The surface this nanobody covered, on an HMA domain-containing protein from the grass family, ran from a helix across neighbouring strands to a glycine-rich tail. It offered exposed backbone for hydrogen bonds, nonpolar side chains to lean on, and a scattering of charges.

The target sequence: MDYRQFYCMTLRMSIDCNGCYQKIRRALLQMQELESHLIDRKHGRVSVWGAFSPQDVAIKIRKRTNRRVEILELREAAGPGGGDEQGAGGGQMPPN

The starting nanobody: EVQLVESGGGLVQAGGSLRLSCVASGIEEMPNNMAWYRQPPGNERDWVATIALRGTKYADSVKGRFTVSRDNAKNTLYLQMNSLEPEDTATYYCWDRFSEIWGQGTLVTVSS

In silico complex, binder last:
């Protein structure tokens, strides 16, 4: 009975050293509303998934990392239960 | 870029067990939101299980019989399938939420 709206959000952030990477990673791990994340160092992107307020999360990440944050992409997502996951829900099939 | 390769499928009698593997490559870190799906012959792809950083969830049809786990040192996602039934016959796929990449699948056939 999870009534929360899940999002998948991708942020642009500068990740130009291992110290910057670790600071970002540590901040994300401390945010319990982020159920999963991906840090793409090569392209300077951070993706997060969970039930959260996108603006609030972006602000928290900015404050905790003291780094510029730009929202590149935001989409509604299914929760951990699979019924409405993109690529599986509504009869839609993944490419292959 | 992320690449996913499933293995471990095969022919098994009803009541048997199999463990599927999904090896992730082309990554800096093991993905922490992955799922298993399956496509029975002639049917649509169905969700089986999801493992996220903070939890794991299963489709009702597999609860208590299937277990998802991961080995971050080997960049591998596992699906342990016990008490297999003929209706579990399908091609099984792993999927990465953030890259949206699918594996090529591994066939599981459960005979009566």
């Amino acid at each position: 009975m999870d009534y929360r709206q899940f999002y998948c959000m991708t942020l642009r952030m500068s990740i130009d050293c291992n110290g910057c990477y670790q600071k970002i990673r540590r901040a994300l791990l401390q945010m319990q509303e982020l159920e999963s994340h991906l840090i793409d160092r090569k392209h300077g992107r951070v993706s997060v998934w969970g039930a959260f307020s996108p603006q609030d999360v972006a602000i928290k990440i900015r404050k905790r990392t003291n780094r510029r944050v730009e929202i590149l992409e935001l989409r509604e997502a299914a929760g951990p239960g699979g019924g409405d996951e993109q690529g599986a829900g509504g009869g839609q099939m993944p490419p292959n | 870029e992320v690449q996913l390769v499933e293995s471990g499928g095969g022919l098994v009698q009803a009541g048997g067990s199999l463990r599927l593997s999904c090896v992730a490559s082309g990554i800096e870190e093991m993905p922490n939101n992955m799922a298993w799906y399956r496509q029975p012959p002639g049917n649509e792809r169905d969700w089986v299980a999801t493992i996220a950083l903070r939890g794991t969830k299963y489709a009702d049809s597999v609860k208590g019989r299937f277990t998802v786990s991961r080995d971050n040192a080997k960049n591998t996602l596992y699906l342990q399938m016990n008490s297999l039934e003929p209706e579990d016959t399908a091609t099984y796929y792993c999927w990465d939420r953030f890259s949206e990449i699918w594996g090529q699948g591994t066939l599981v056939t459960v005979s009566s």

Every structure here was predicted, and every verdict on binding came from scoring those predicted interfaces, with nothing measured. Numbering runs sequentially along each chain, without an antibody scheme. A script chose the mutations, always in the nanobody, and each variant was compared with the incumbent, the best design up to that point.

We begin in CDR3 with S99F, at a serine that had no consistent contact with the target. The variant scored level with the starting design, which stayed the incumbent. The new phenylalanine reached the target's Leu38, but that extra nonpolar contact apparently added little.

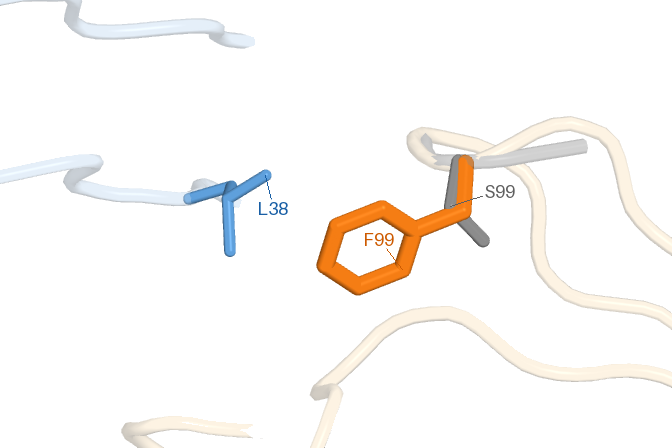
S99F beside target Leu38, with the old side chain gray, the new one orange and target residues blue. Only one of the repeated predictions is pictured each time, with dashes for its possible hydrogen bonds; the discussion ignores those that don't recur across predictions.

Next came N32F, K57T and E100G together. Asn32, in CDR1, lay against target Ser36 and hydrogen-bonded to it and to the backbone of His37. Lys57, in CDR2, rested on the tail's Pro80 and Gly81, while Glu100, in CDR3, formed a salt bridge with target Arg75. The result was a large predicted loss. No reliable pose emerged, so the blame could not be divided, though phenylalanine cannot supply an asparagine's side-chain hydrogen bonds.

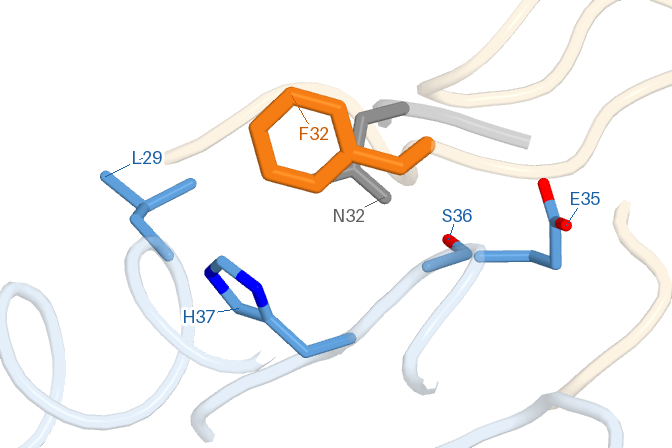
N32F with target Leu29, Glu35, Ser36 and His37.

E28L, N32M and E100Q revisited the same asparagine and salt bridge, along with CDR1's Glu28, which only grazed target Ile39, Arg41 and Lys42. This variant scored below the incumbent, and its placement was uncertain. Removing two negative charges near basic target residues could have mattered, as could losing the amide at position 32.

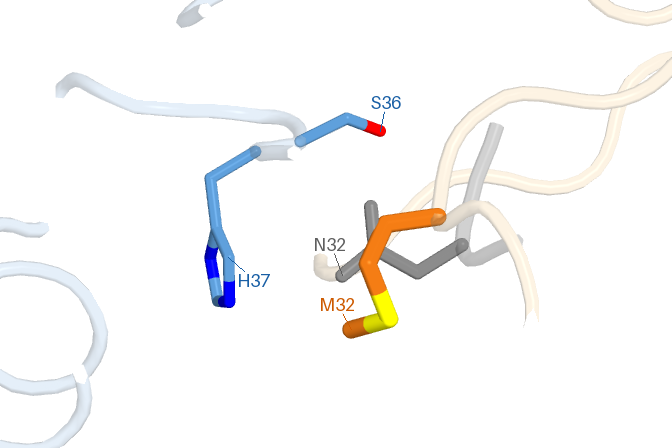
N32M with target Ser36 and His37.

Then came T50V, A52L and F98M. In CDR2, Thr50 hydrogen-bonded to the backbone of target Pro80, and Ala52 was just within reach of Glu35, Ser36 and Trp49. In CDR3, Phe98 covered target Cys8, Ser36 to Leu38, and Ser47 to Trp49. The predicted gain was large, and this variant became the incumbent with all three mutations.

Val50 now lay against Pro80, Leu52 met Trp49, and Met98 covered most of the phenylalanine's patch. Elsewhere, the binder's Glu29 gained a salt bridge to target Arg25. Leucine filling space beside the tryptophan ring was a plausible explanation, but the comparison isolated no single mutation.

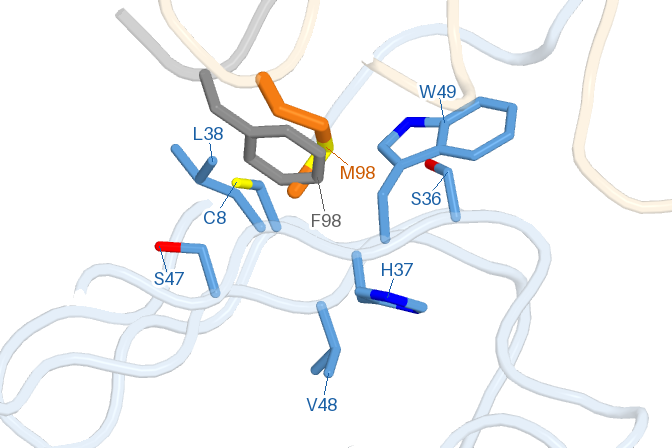
F98M with target Cys8, Ser36 to Leu38, and Ser47 to Trp49.

From there, L52R and M98F replaced the leucine on target Trp49 and the methionine on the strand patch. The variant scored below the incumbent. Arg52 still touched Trp49, formed a salt bridge with target Glu35 and bonded to the backbone of Asn96. However, the pose shifted, Phe98 missed Val48 and Trp49, and the binder's Glu100 lost Arg75. The new charge pair may have come at the expense of the surrounding fit.

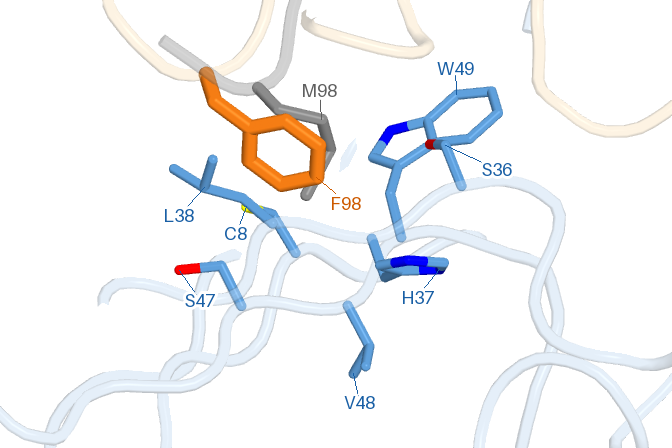
M98F with target Cys8, Ser36 to Leu38, and Ser47 to Trp49.

L52S, L53H and K57I all fell in CDR2. Leu52 sat on target Trp49 and Lys57 on Pro80, while Leu53 nestled against Leu29, Glu35 and Ser36 and paired its backbone with that of Glu35. A large predicted loss followed, with no dependable pose. Making both leucines polar probably removed useful nonpolar packing, although the third mutation could also have contributed.

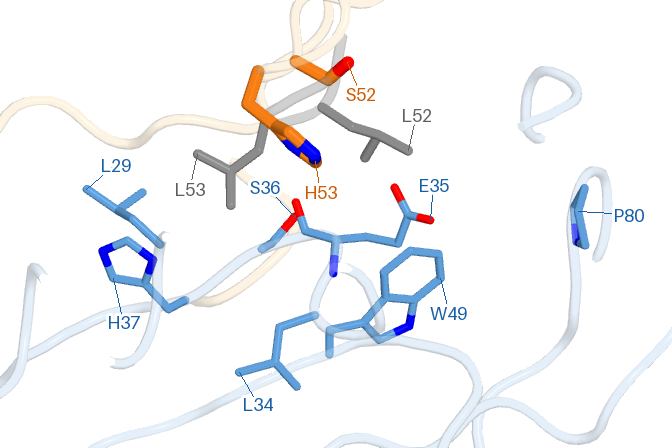
L53H and L52S with target residues including Leu29, Glu35, Ser36 and Trp49.

Now consider N33A, L52T and R54S. Asn33, in CDR1, hydrogen-bonded to target Ser36, and Leu52 touched Trp49. Arg54, in CDR2, bonded to target Gln32 and the backbones of Leu29, Met31 and Leu34. The score was essentially unchanged, and the incumbent stayed. Ala33 bonded to Ser36 through its backbone and touched Trp49, Thr52 kept the tryptophan contact, and both Thr52 and Ser54 hydrogen-bonded to Glu35. These new bonds may have compensated for the arginine's network.

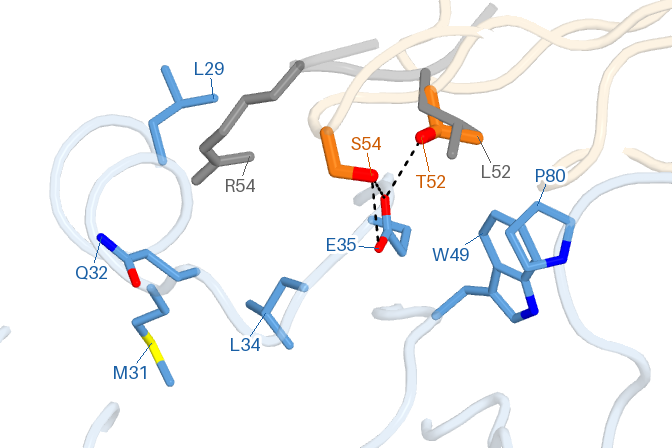
R54S and L52T with target residues including Gln32, Glu35 and Trp49.

N32G and L53R changed the asparagine bonded to target His37 and the leucine beside Leu29, Glu35 and Ser36. This pair scored far below the incumbent and could not be placed with confidence. Glycine offers no side chain and loosens a loop, while arginine brings charge to a partly nonpolar site, so either could have been responsible.

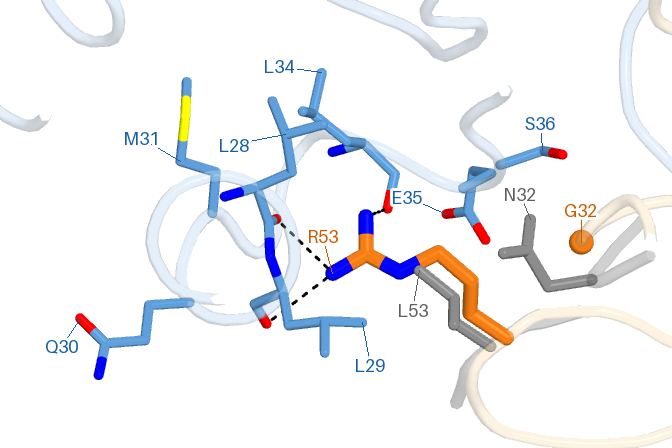
L53R and N32G with target residues including Leu29, Glu35 and Ser36.

V50T and E100D altered the valine resting on target Pro80 and the glutamate paired with Arg75. There was a predicted gain, and both mutations passed into the new incumbent. The restored Thr50 touched Pro80 and also hydrogen-bonded to its backbone, whereas Asp100 gave up the salt bridge and merely brushed Gly91. Threonine has valine's shape with an added hydroxyl, which may have suited this spot, though its effect was not separated from the aspartate's.

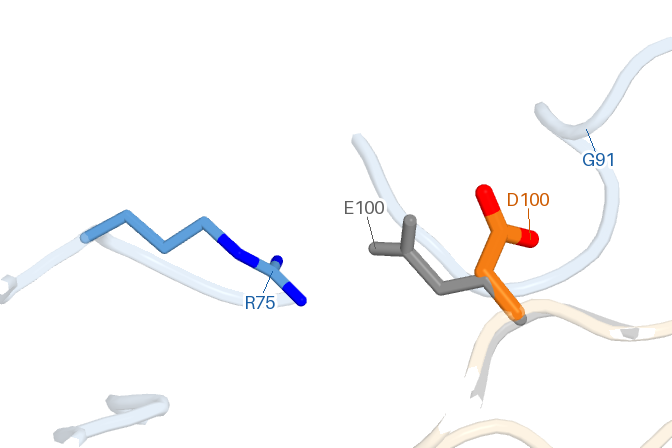
E100D with target Arg75 and Gly91.

M98F was then made alone, at the methionine covering target His37, Leu38 and Ser47 to Trp49. It brought neither a predicted gain nor a loss, so methionine stayed. Phenylalanine covered the same patch plus Cys8 and Ser36, suggesting that either large hydrophobic side chain would serve. In hindsight, that pointed toward Leu52 in the earlier three-mutation gain, and toward Arg52 in the loss with L52R and M98F.

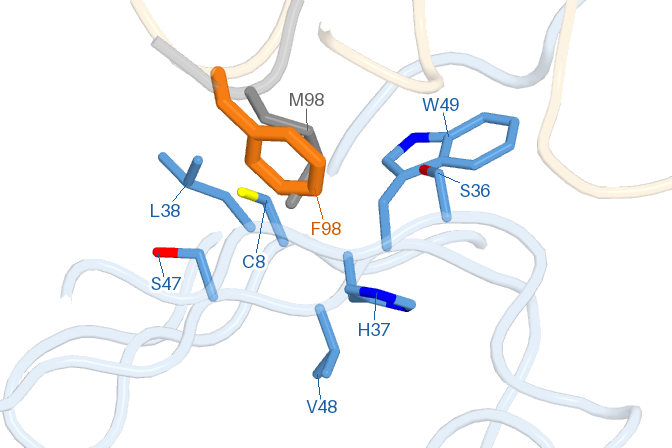
M98F with target Cys8, Ser36 to Leu38, and Ser47 to Trp49.

R54N and R97T exchanged two arginines. Arg54 bonded to target Gln32 and nearby backbone, while Arg97, in CDR3, lay on Trp49 and bonded to the backbone of Gly79. The variant fell far below the incumbent, leaving no trustworthy pose. Shorter side chains might have failed to reach those partners, but serine had been tolerated at 54 alongside other mutations, so length there could not be the whole explanation.

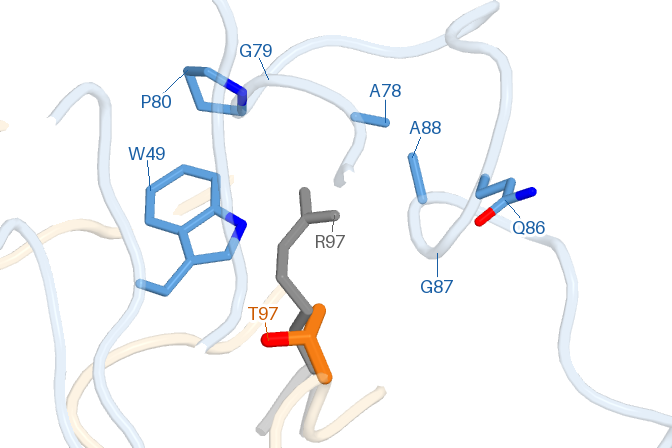
R97T, overlaid on the incumbent's pose, with target residues including Trp49 and Gly79.

With T50P and R54V, the residues in question were the threonine bonded to target Pro80 and that same arginine by Gln32. The predicted loss was large, and the model found no convincing arrangement. Proline may have distorted the start of CDR2, and valine, unlike arginine or serine, has no side-chain group for hydrogen bonding.

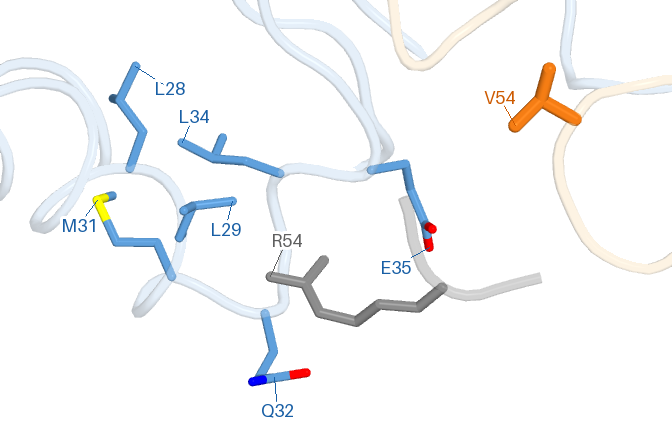
R54V, overlaid on the incumbent's pose, with target residues including Leu29, Gln32 and Leu34.

M98S returned to the methionine spanning target His37, Leu38 and Ser47 to Trp49. On its own, it scored far below the incumbent. Serine retained contact only with Leu38. Since methionine and phenylalanine had been interchangeable, the likely requirement was enough nonpolar bulk to cover the strands.

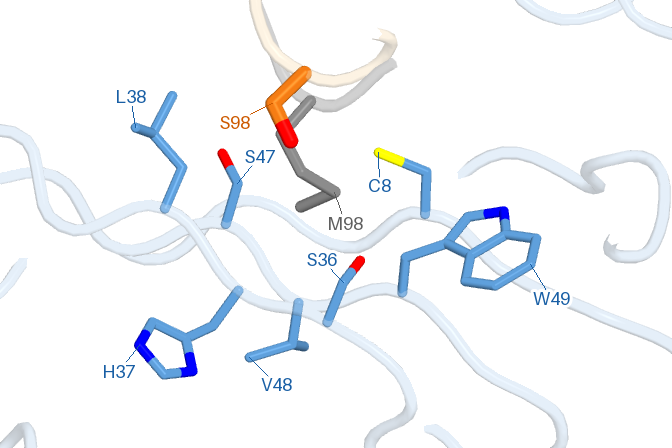
M98S with target Cys8, Ser36 to Leu38, and Ser47 to Trp49.

K57Y changed only the lysine that leaned on target Pro80. This variant scored above the incumbent and took its place. Tyrosine touched the same proline, so the list of partners did not explain the gain. Aromatic rings often stack well against proline, however, and a tyrosine may have offered a better surface than a flexible lysine.

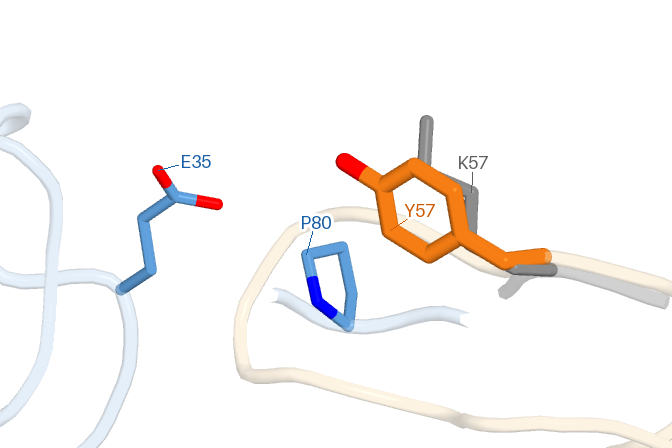
K57Y with target Glu35 and Pro80.

E28V, R54H and R97F involved all three CDRs. Glu28 lay against target Arg41, Arg54 held its bonds around Gln32, and Arg97 bonded to the backbones of Gly79 and Gly89. Together they produced a large predicted loss and no reliable pose. Lost polar contacts were a reasonable suspicion, but could not be pinned on any one position.

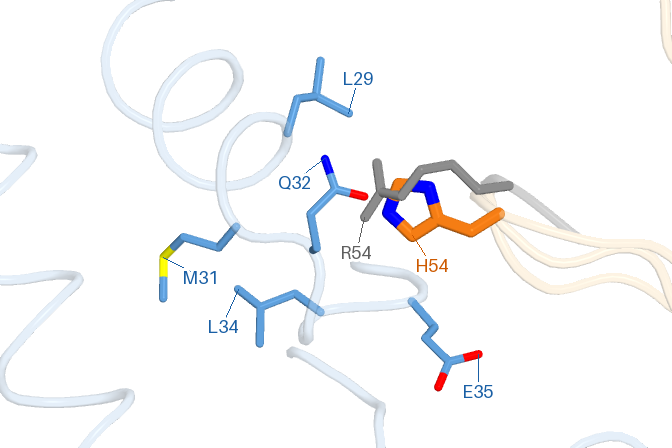
R54H, overlaid on the incumbent's pose, with target residues including Leu29, Gln32 and Glu35.

T50S and L52F modified the threonine on target Pro80 and the leucine against Glu35 and Trp49. The score dropped far below the incumbent's. Ser50 lost the hydrogen bond and hardly reached Pro80, while Phe52 kept Trp49 but traded Glu35 for Pro80. The missing methyl group may have loosened the fit, or the larger ring may have crowded it.

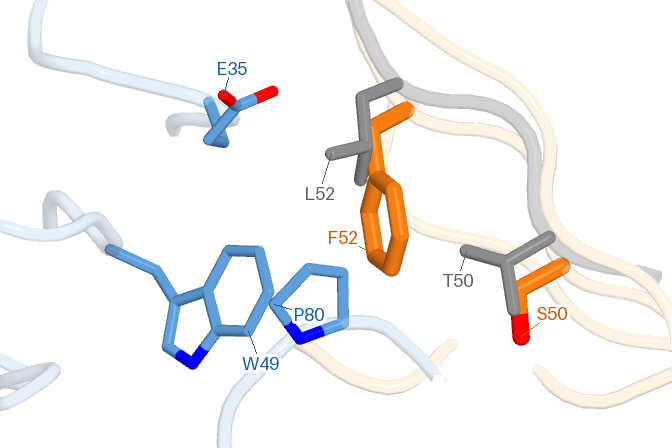
L52F and T50S with target Glu35, Trp49 and Pro80.

N32L and L53Q swapped polarity at the asparagine bonded to target His37 and the leucine against Leu29, Glu35 and Ser36. The outcome was a predicted loss. Leu32 touched Ser36 and His37 without hydrogen bonding. Gln53 kept the backbone pairing with Glu35 and bonded to the backbone of Leu29, but no longer packed against Glu35 or Ser36. Each site probably preferred its original chemistry, though they were tested together.

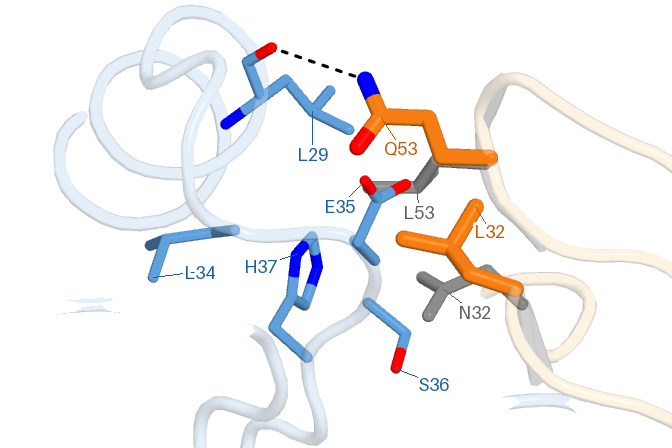
L53Q and N32L with target Leu29 and Leu34 to His37.

The best design overall was therefore the one that emerged from K57Y. It carried A52L, K57Y, F98M and E100D, scored far above the start, and had a confidently predicted interface.

Its sequence: EVQLVESGGGLVQAGGSLRLSCVASGIEEMPNNMAWYRQPPGNERDWVATILLRGTYYADSVKGRFTVSRDNAKNTLYLQMNSLEPEDTATYYCWDRMSDIWGQGTLVTVSS

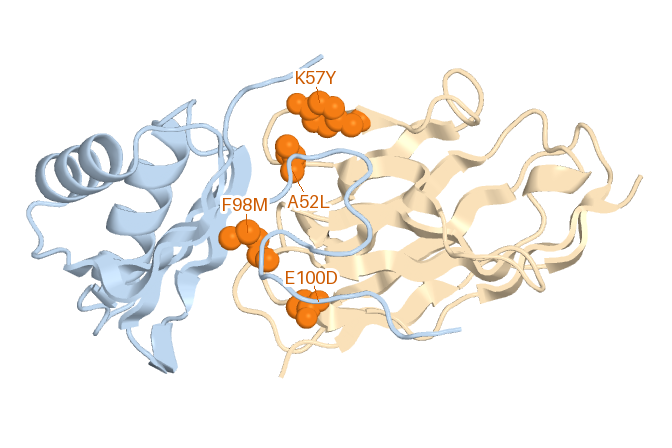
The final complex, with the target pale blue, the binder pale orange and side chains that differ from the start as orange spheres.

So what does this target want? The predictions favor, most clearly, a large hydrophobic side chain at binder position 98, methionine or phenylalanine, covering target His37, Leu38 and Ser47 to Trp49. They also favor tyrosine over lysine at 57, against Pro80. Both preferences rest on single mutations, although contacts with the probably flexible tail deserve caution.

The remaining evidence comes from combinations. It favors threonine at 50 for Pro80, a medium-sized residue such as leucine at 52 beside Trp49, leucine at 53 against Leu29 and Glu35, and asparagine at 32 for hydrogen bonds to His37. Arginines at 54 and 97 supplied modelled bonds to target backbone, though serine at 54 was tolerated with accompanying changes.

The predictions argue against shrinking position 98 to serine and, less firmly, against polar replacements at 53, losing the amide at 32, or putting arginine or phenylalanine at 52. Extra bulk at 99 earned nothing, and the salt bridge to target Arg75 appeared dispensable. They favor keeping the strands well covered and their neighbouring hydrogen bonds satisfied.